Researcher: The target is ribosome-binding factor A from the Patescibacteria group: MAKKRIERLEEFILEELGLIIRKEFDDPTSSFISLTQVRLGSDLTQATVYISIFPDKHKNQVIDRLNRAHGFLQAKLYQRMSTYNLPKLYFKYDPSIAQSARINQLIEKNKEEK

The starting antibody Fv, numbered sequentially along each chain, is: VH: QVQLQESGPGLVKPSETLSLTCTVSGFSVRFRRWHWVRQAPGKGLEWLGVIDGSGNPTYNTPFTSRLTISVDTSKNQFSLKLSSVTAADTAVYYCARSYALAFDHWGQGTLVTVSS VL: EIVLTQSPDFQSVTPKEKVTITCRASQSVSYLLHWYQQKPDQSPKLLIKHAKRLVSGIPSRFSGSGSGTDFTLTINSLEAEDAATYYCQQNLDYPETFGQGTKLEIK

A model of the two together, with the target as the first chain:
Amino acid sequence: MAKKRIERLEEFILEELGLIIRKEFDDPTSSFISLTQVRLGSDLTQATVYISIFPDKHKNQVIDRLNRAHGFLQAKLYQRMSTYNLPKLYFKYDPSIAQSARINQLIEKNKEEK
Amino acid sequence: QVQLQESGPGLVKPSETLSLTCTVSGFSVRFRRWHWVRQAPGKGLEWLGVIDGSGNPTYNTPFTSRLTISVDTSKNQFSLKLSSVTAADTAVYYCARSYALAFDHWGQGTLVTVSS
Amino acid sequence: EIVLTQSPDFQSVTPKEKVTITCRASQSVSYLLHWYQQKPDQSPKLLIKHAKRLVSGIPSRFSGSGSGTDFTLTINSLEAEDAATYYCQQNLDYPETFGQGTKLEIK
Repeated sequence: MAKKRIERLEEFILEELGLIIRKEFDDPTSSFISLTQVRLGSDLTQATVYISIFPDKHKNQVIDRLNRAHGFLQAKLYQRMSTYNLPKLYFKYDPSIAQSARINQLIEKNKEEK
Repeated sequence: QVQLQESGPGLVKPSETLSLTCTVSGFSVRFRRWHWVRQAPGKGLEWLGVIDGSGNPTYNTPFTSRLTISVDTSKNQFSLKLSSVTAADTAVYYCARSYALAFDHWGQGTLVTVSS
Repeated sequence: EIVLTQSPDFQSVTPKEKVTITCRASQSVSYLLHWYQQKPDQSPKLLIKHAKRLVSGIPSRFSGSGSGTDFTLTINSLEAEDAATYYCQQNLDYPETFGQGTKLEIK
């Protein structure tokens, strides 16, 4: 039961934070950024956010900028969560999404939020 | 535009299996979560279950023995089978997508009548 | 299972008046409560997500408030087209559940 609630919150964070990043995060590389997974700690103090970045030559720059912007992103997420204890966001690169077919699937995932 | 459309027989005999398909256009069923909801005539909404793009379902407790939800990513569809139906299963059946947990797109619904 | 109880079950309302519909959850659902409008012979339509967020394309006369166990849908100046049945929904816990509905009619 508690595990299922954590998974529901991870799903919420994944989808809302993805929207926040697409609409409000200034990325000078113009990379395609997609969130692939969120792992929320059981005490709700930390969330590790896994991301795919294309082209991957920008991955270190994009990851660095996302981690530097965590306060801004957390504030935007708070408006949607309305909770006392915002998890600290920590962004990591997800290397598992390297094939072009997988990239097309992620592009399709992101189309809906115009 | 994301669109969902239910299809299947509108009349099912008691004790048989109700089978419906939701066809999704404008978005891949591989992503987000996909729900079945029903509404008996003159009654409220009842959640039946959900499936993700990897084929992992969760069912409402009363239906766990009779309900199967599945996804076919090659056809961009997801489906419902409800076995051993009775008159109590007569309802309008809706498919829906959830995004950040809210059901943001619904099919138009299809009436299924269970009658001999 | 989390039960959502709406009030009132039915209300007949004069156009331009303010309408308030409440939804009480048997357990806290945090902010994961959503409001739907259903007109006769139509599918439900999402109005408000996550307690307070107005969905794009929904008129600004609709608003949502609350968190935890007590939630409110408000229509600030009722229009004739707002005659419908309104449902709240929670999906913090399985099974996902809906309130019993509130039917609004125009006087």

Modeller: Every structure and shift in binding here is predicted, not measured.

Researcher: The first candidate has arginine in place of light-chain Asn91, whose backbone hydrogen-bonds to target Arg8. In what direction, if any, would that move binding?

Modeller: Sharply downward, by prediction. The complex has no reliable arrangement, perhaps because a long, positive side chain crowds and repels Arg8.

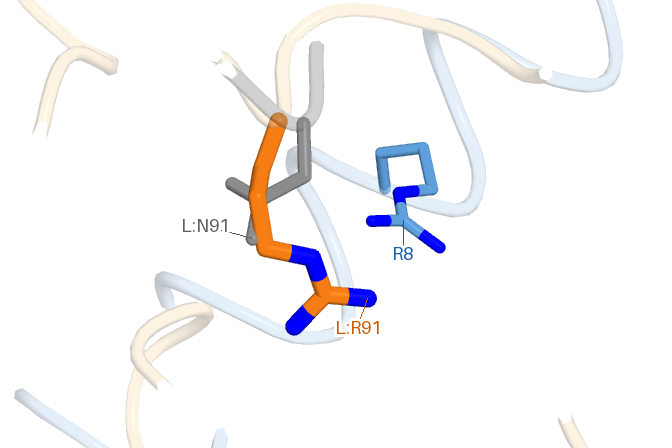
Arginine (orange) in place of light-chain Asn91 (gray), overlaid on the parent pose, with target Arg8 (blue). Throughout, dashed lines are the polar contacts of just the one model drawn; the description keeps to bonds found in a majority of the models.

Researcher: Heavy-chain Tyr99 rests against target Glu15 and hydrogen-bonds to its backbone. Should phenylalanine in its place be considered a downgrade?

Modeller: No, a predicted upgrade, and this becomes the parent sequence. The hydrogen bond goes, but the ring keeps Glu15 and also meets target Leu19, which probably favors a less polar neighbor.

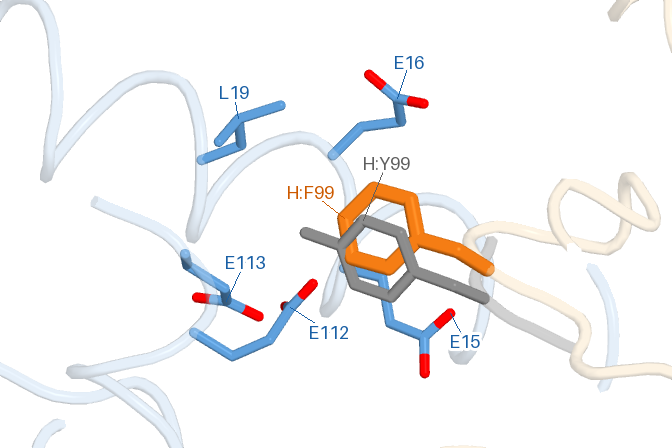
Phenylalanine in place of heavy-chain Tyr99, with target Glu15, Glu16, Leu19, Glu112 and Glu113.

Researcher: Light-chain Glu96 forms a salt bridge with target Arg8. Gain, loss or no change from tryptophan in its place?

Modeller: A large predicted loss, with no trustworthy pose. Tryptophan cannot pair with the arginine's charge, and its bulk may add to the cost.

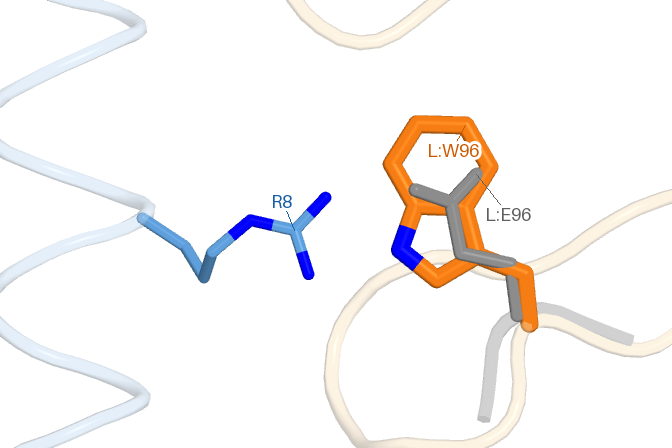
Tryptophan in place of light-chain Glu96, overlaid on the parent pose, with target Arg8.

Researcher: Light-chain Arg53 forms a salt bridge with target Glu16, but also lies against the like-charged target Arg80. How would you classify aspartate in its place?

Modeller: Strongly affinity-reducing in the prediction, and the binding mode becomes uncertain. Trading attraction to Glu16 for repulsion likely outweighs anything the short acid offers Arg80.

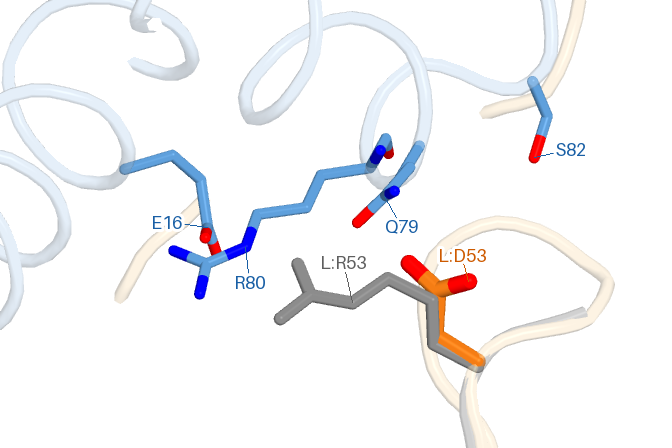
Aspartate in place of light-chain Arg53, overlaid on the parent pose, with target Glu16, Gln79, Arg80 and Ser82.

Researcher: Light-chain Lys52 only grazes target Ser82. Relative to the parent sequence, would aspartate in its place be expected to raise or lower binding?

Modeller: Lower it, most likely, and by a lot. No dependable pose emerges. So faint a contact does not explain the drop, though reversing a charge could have effects at longer range.

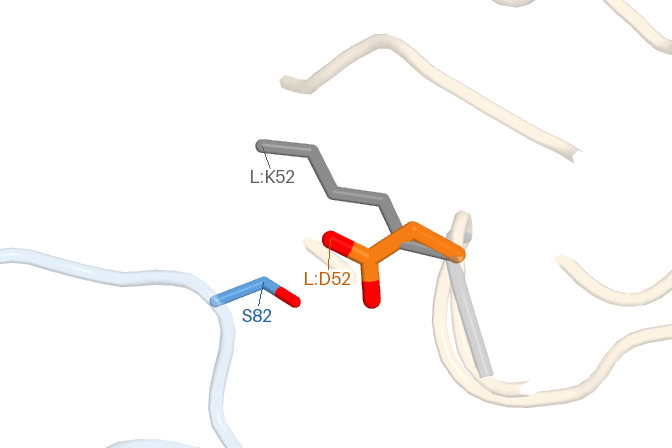
Aspartate in place of light-chain Lys52, overlaid on the parent pose, with target Ser82.

Researcher: Heavy-chain Ala100 touches target Glu16, and its backbone hydrogen-bonds to target Glu15. Which way, if any, would asparagine in its place move binding?

Modeller: Far downward, the prediction says, leaving the antibody's placement in doubt. There may be too little room against the target helix for the larger side chain.

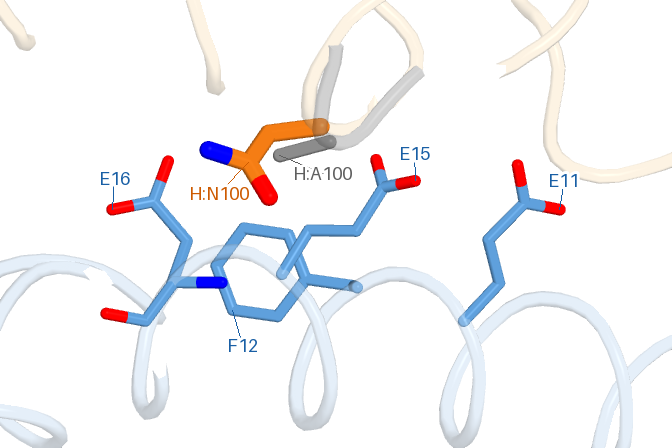
Asparagine in place of heavy-chain Ala100, overlaid on the parent pose, with target Glu11, Phe12, Glu15 and Glu16.

Researcher: Light-chain Asp93 lies against target Arg5 in a salt bridge. Is alanine in its place a downgrade from the parent sequence?

Modeller: Yes, a severe predicted downgrade, without a convincing pose. Alanine adds no bulk, so the missing charge pair is the likely cause.

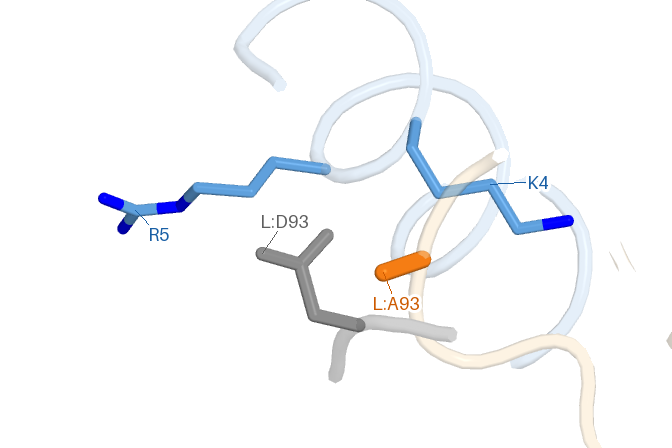
Alanine in place of light-chain Asp93, with target Lys4 and Arg5.

Researcher: Light-chain Tyr31 sits against target Phe12 and Met81. Does leucine in its place bring a gain, a loss or no change?

Modeller: Essentially no predicted change, so the parent sequence keeps tyrosine. Leucine reaches both residues, suggesting that this hydrophobic patch does not strictly need an aromatic partner.

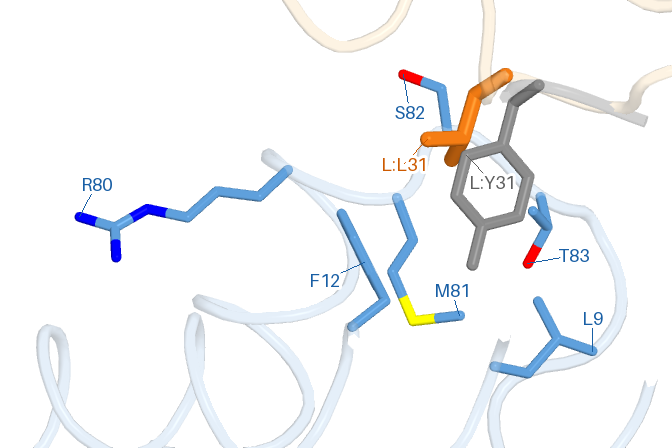
Leucine in place of light-chain Tyr31, with target Leu9, Phe12, Arg80, Met81, Ser82 and Thr83.

Researcher: Heavy-chain Phe99 contacts target Glu15 and Leu19. Is lysine in its place affinity-enhancing, affinity-reducing or neutral?

Modeller: Heavily affinity-reducing, as modelled, with no settled binding mode. Despite the nearby target glutamates, this position seems to need a ring's broad surface, which tyrosine and phenylalanine both supply, more than a positive charge.

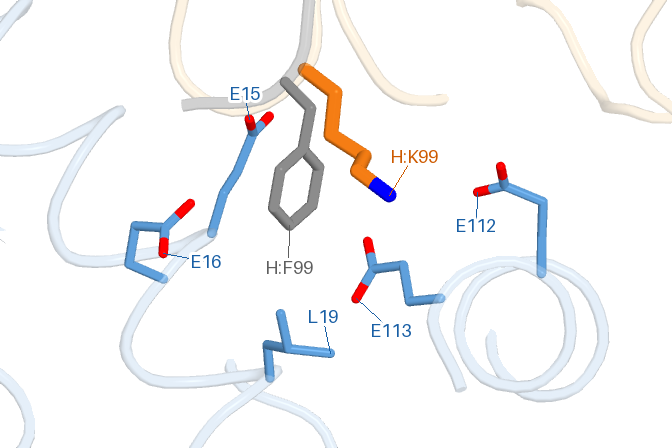
Lysine in place of heavy-chain Phe99, with target Glu15, Glu16, Leu19, Glu112 and Glu113.

Researcher: Take glycine in place of light-chain Asn91, with its backbone hydrogen bond to target Arg8. Would you expect that to raise or lower binding?

Modeller: Raise it, by prediction, and this candidate becomes the parent sequence. The backbone bond survives, and heavy-chain Ala100 and Leu101 gain contact with target Phe12. Meanwhile, heavy-chain Arg33 comes near the like-charged Arg8, and target Arg5 loses a hydrogen bond with light-chain Gln27 and its packing with light-chain Asp93. Removing the side chain may let the loops settle around Phe12 well enough to outweigh those costs.

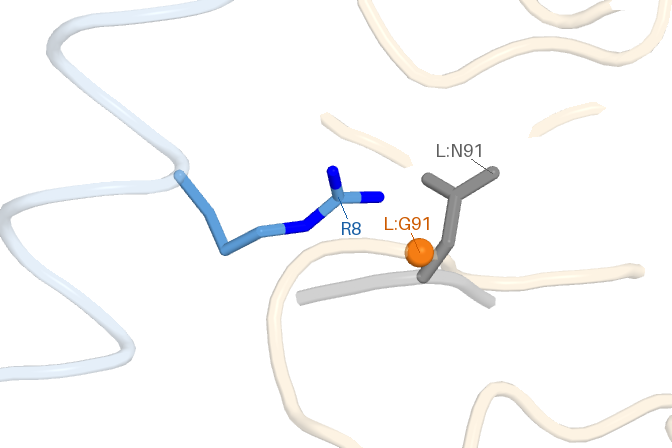
Glycine in place of light-chain Asn91, with target Arg8.

Researcher: Light-chain Tyr31 now touches target Phe12, Met81 and Thr83. In what direction, if any, would phenylalanine in its place move binding?

Modeller: Upward in the prediction, so the change joins the parent sequence. The ring keeps Phe12 and Met81 and leaves Thr83, while light-chain Asp93 nestles against target Arg5 again. Leucine, in an earlier parent, only matches tyrosine, so the benefit plausibly comes from shedding the hydroxyl while keeping the ring.

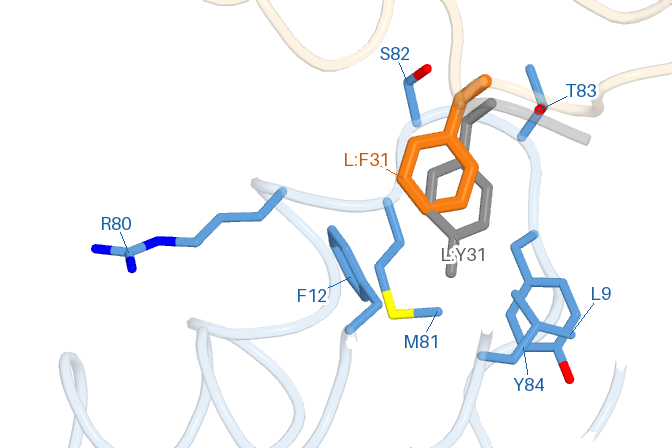
Phenylalanine in place of light-chain Tyr31, with target Leu9, Phe12, Arg80, Met81, Ser82, Thr83 and Tyr84.

Researcher: Light-chain Gly91 holds target Arg8 through a backbone hydrogen bond. Should glutamate in its place count as a downgrade?

Modeller: Yes, a predicted downgrade, and glycine stays. The backbone bond persists and heavy-chain Phe31 picks up target Glu108, but the new acid forms no salt bridge with Arg8. With asparagine and arginine also faring worse than glycine, space probably matters most here.

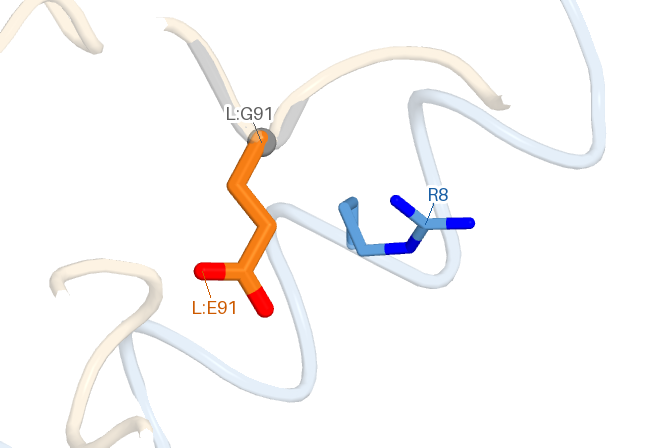
Glutamate in place of light-chain Gly91, with target Arg8.

Researcher: The backbone of light-chain Ser28 hydrogen-bonds to target Arg5. Gain, loss or no change from isoleucine in its place?

Modeller: No appreciable computed change, so serine stays. Isoleucine makes the same backbone bond, which presumably depends little on the side chain.

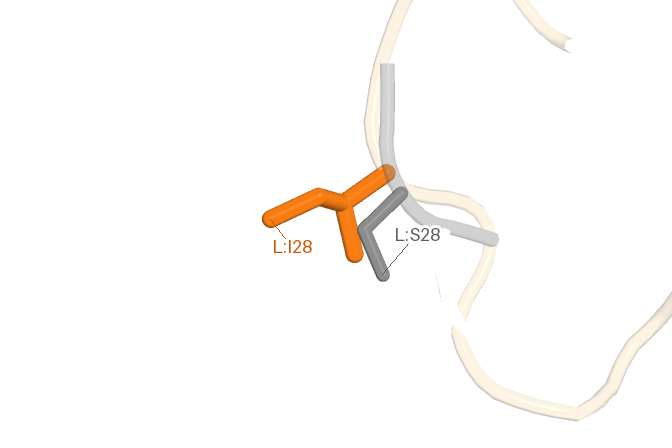
Isoleucine in place of light-chain Ser28, with no target residue near enough to be drawn.

Researcher: Heavy-chain Phe31 leans on target Gln105 and Lys109. How would you classify isoleucine in its place?

Modeller: About neutral for predicted affinity, and it is not carried forward. Isoleucine retains Lys109 but loses Gln105, suggesting that the latter contact contributes little.

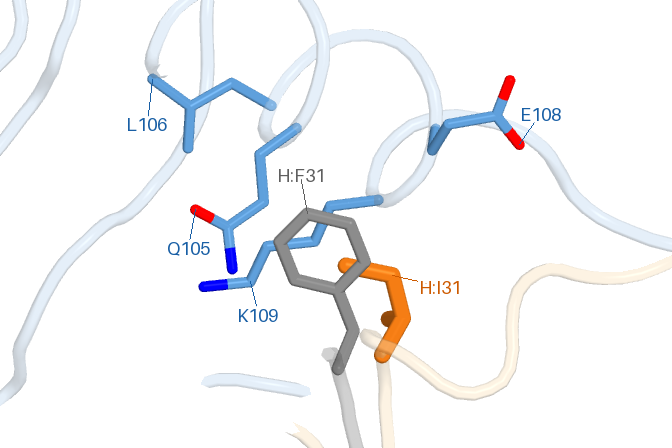
Isoleucine in place of heavy-chain Phe31, with target Gln105, Leu106, Glu108 and Lys109.

Researcher: Heavy-chain Ala100 now touches target Phe12 and Glu16, with its backbone bonded to target Glu15. Would serine in its place be expected to raise or lower binding?

Modeller: Neither; predicted binding stays about level, and alanine remains. Serine keeps those contacts and adds a hydrogen bond to Glu16. It is apparently small enough to fit where asparagine is not, but the bond may only repay the cost of stripping water from its hydroxyl.

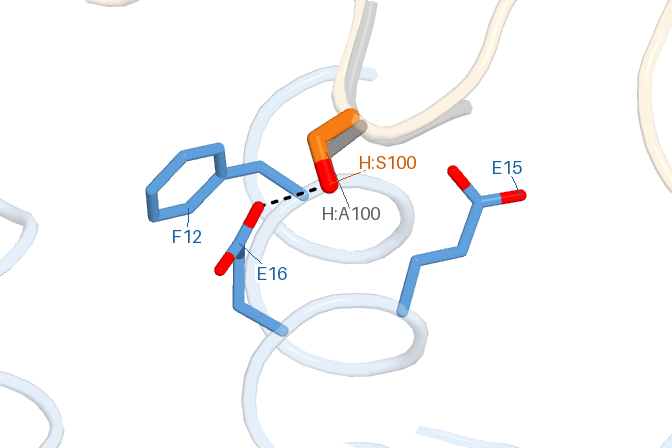
Serine in place of heavy-chain Ala100, with target Phe12, Glu15 and Glu16.

Researcher: Which candidate is best overall?

Modeller: The one with phenylalanine in place of heavy-chain Tyr99, glycine in place of light-chain Asn91 and phenylalanine in place of light-chain Tyr31. Its interface is confidently modelled, and its predicted binding is far better than that of the starting antibody: VH: QVQLQESGPGLVKPSETLSLTCTVSGFSVRFRRWHWVRQAPGKGLEWLGVIDGSGNPTYNTPFTSRLTISVDTSKNQFSLKLSSVTAADTAVYYCARSFALAFDHWGQGTLVTVSS VL: EIVLTQSPDFQSVTPKEKVTITCRASQSVSFLLHWYQQKPDQSPKLLIKHAKRLVSGIPSRFSGSGSGTDFTLTINSLEAEDAATYYCQQGLDYPETFGQGTKLEIK

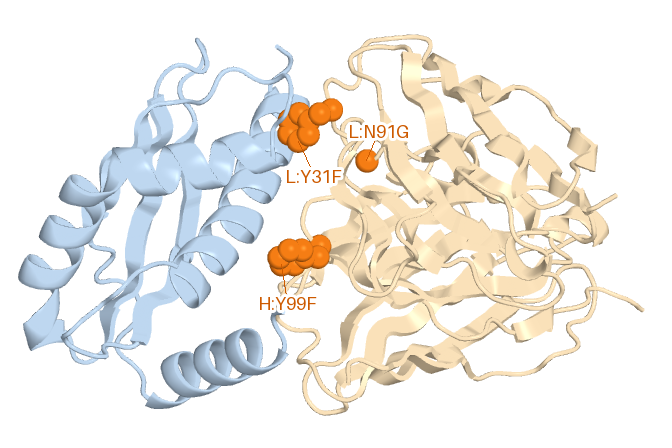
The whole final complex, with the target pale blue, the antibody pale orange and the side chains that differ from the start as orange spheres.

Researcher: What does this target want from a binder?

Modeller: The predictions favor complementary charges along the target helix running from Arg5 to Leu19: acids at light-chain 93 and 96 for target Arg5 and Arg8, and arginine at light-chain 53 for target Glu16. Heavy-chain Arg33 and Arg97 also pair with target Glu11 and Glu112, though no candidate tests them.

They favor phenylalanine at heavy-chain 99, against target Glu15 and Leu19, and at light-chain 31, against target Phe12 and Met81. Two positions that bond through the backbone do best when small: glycine at light-chain 91, and alanine or serine at heavy-chain 100. Light-chain 28 and heavy-chain 31 are more forgiving, each accepting isoleucine.

They disfavor breaking the light-chain salt bridges, crowding the two small positions, putting lysine at heavy-chain 99, or making light-chain Lys52 an aspartate, however marginal its contact looks.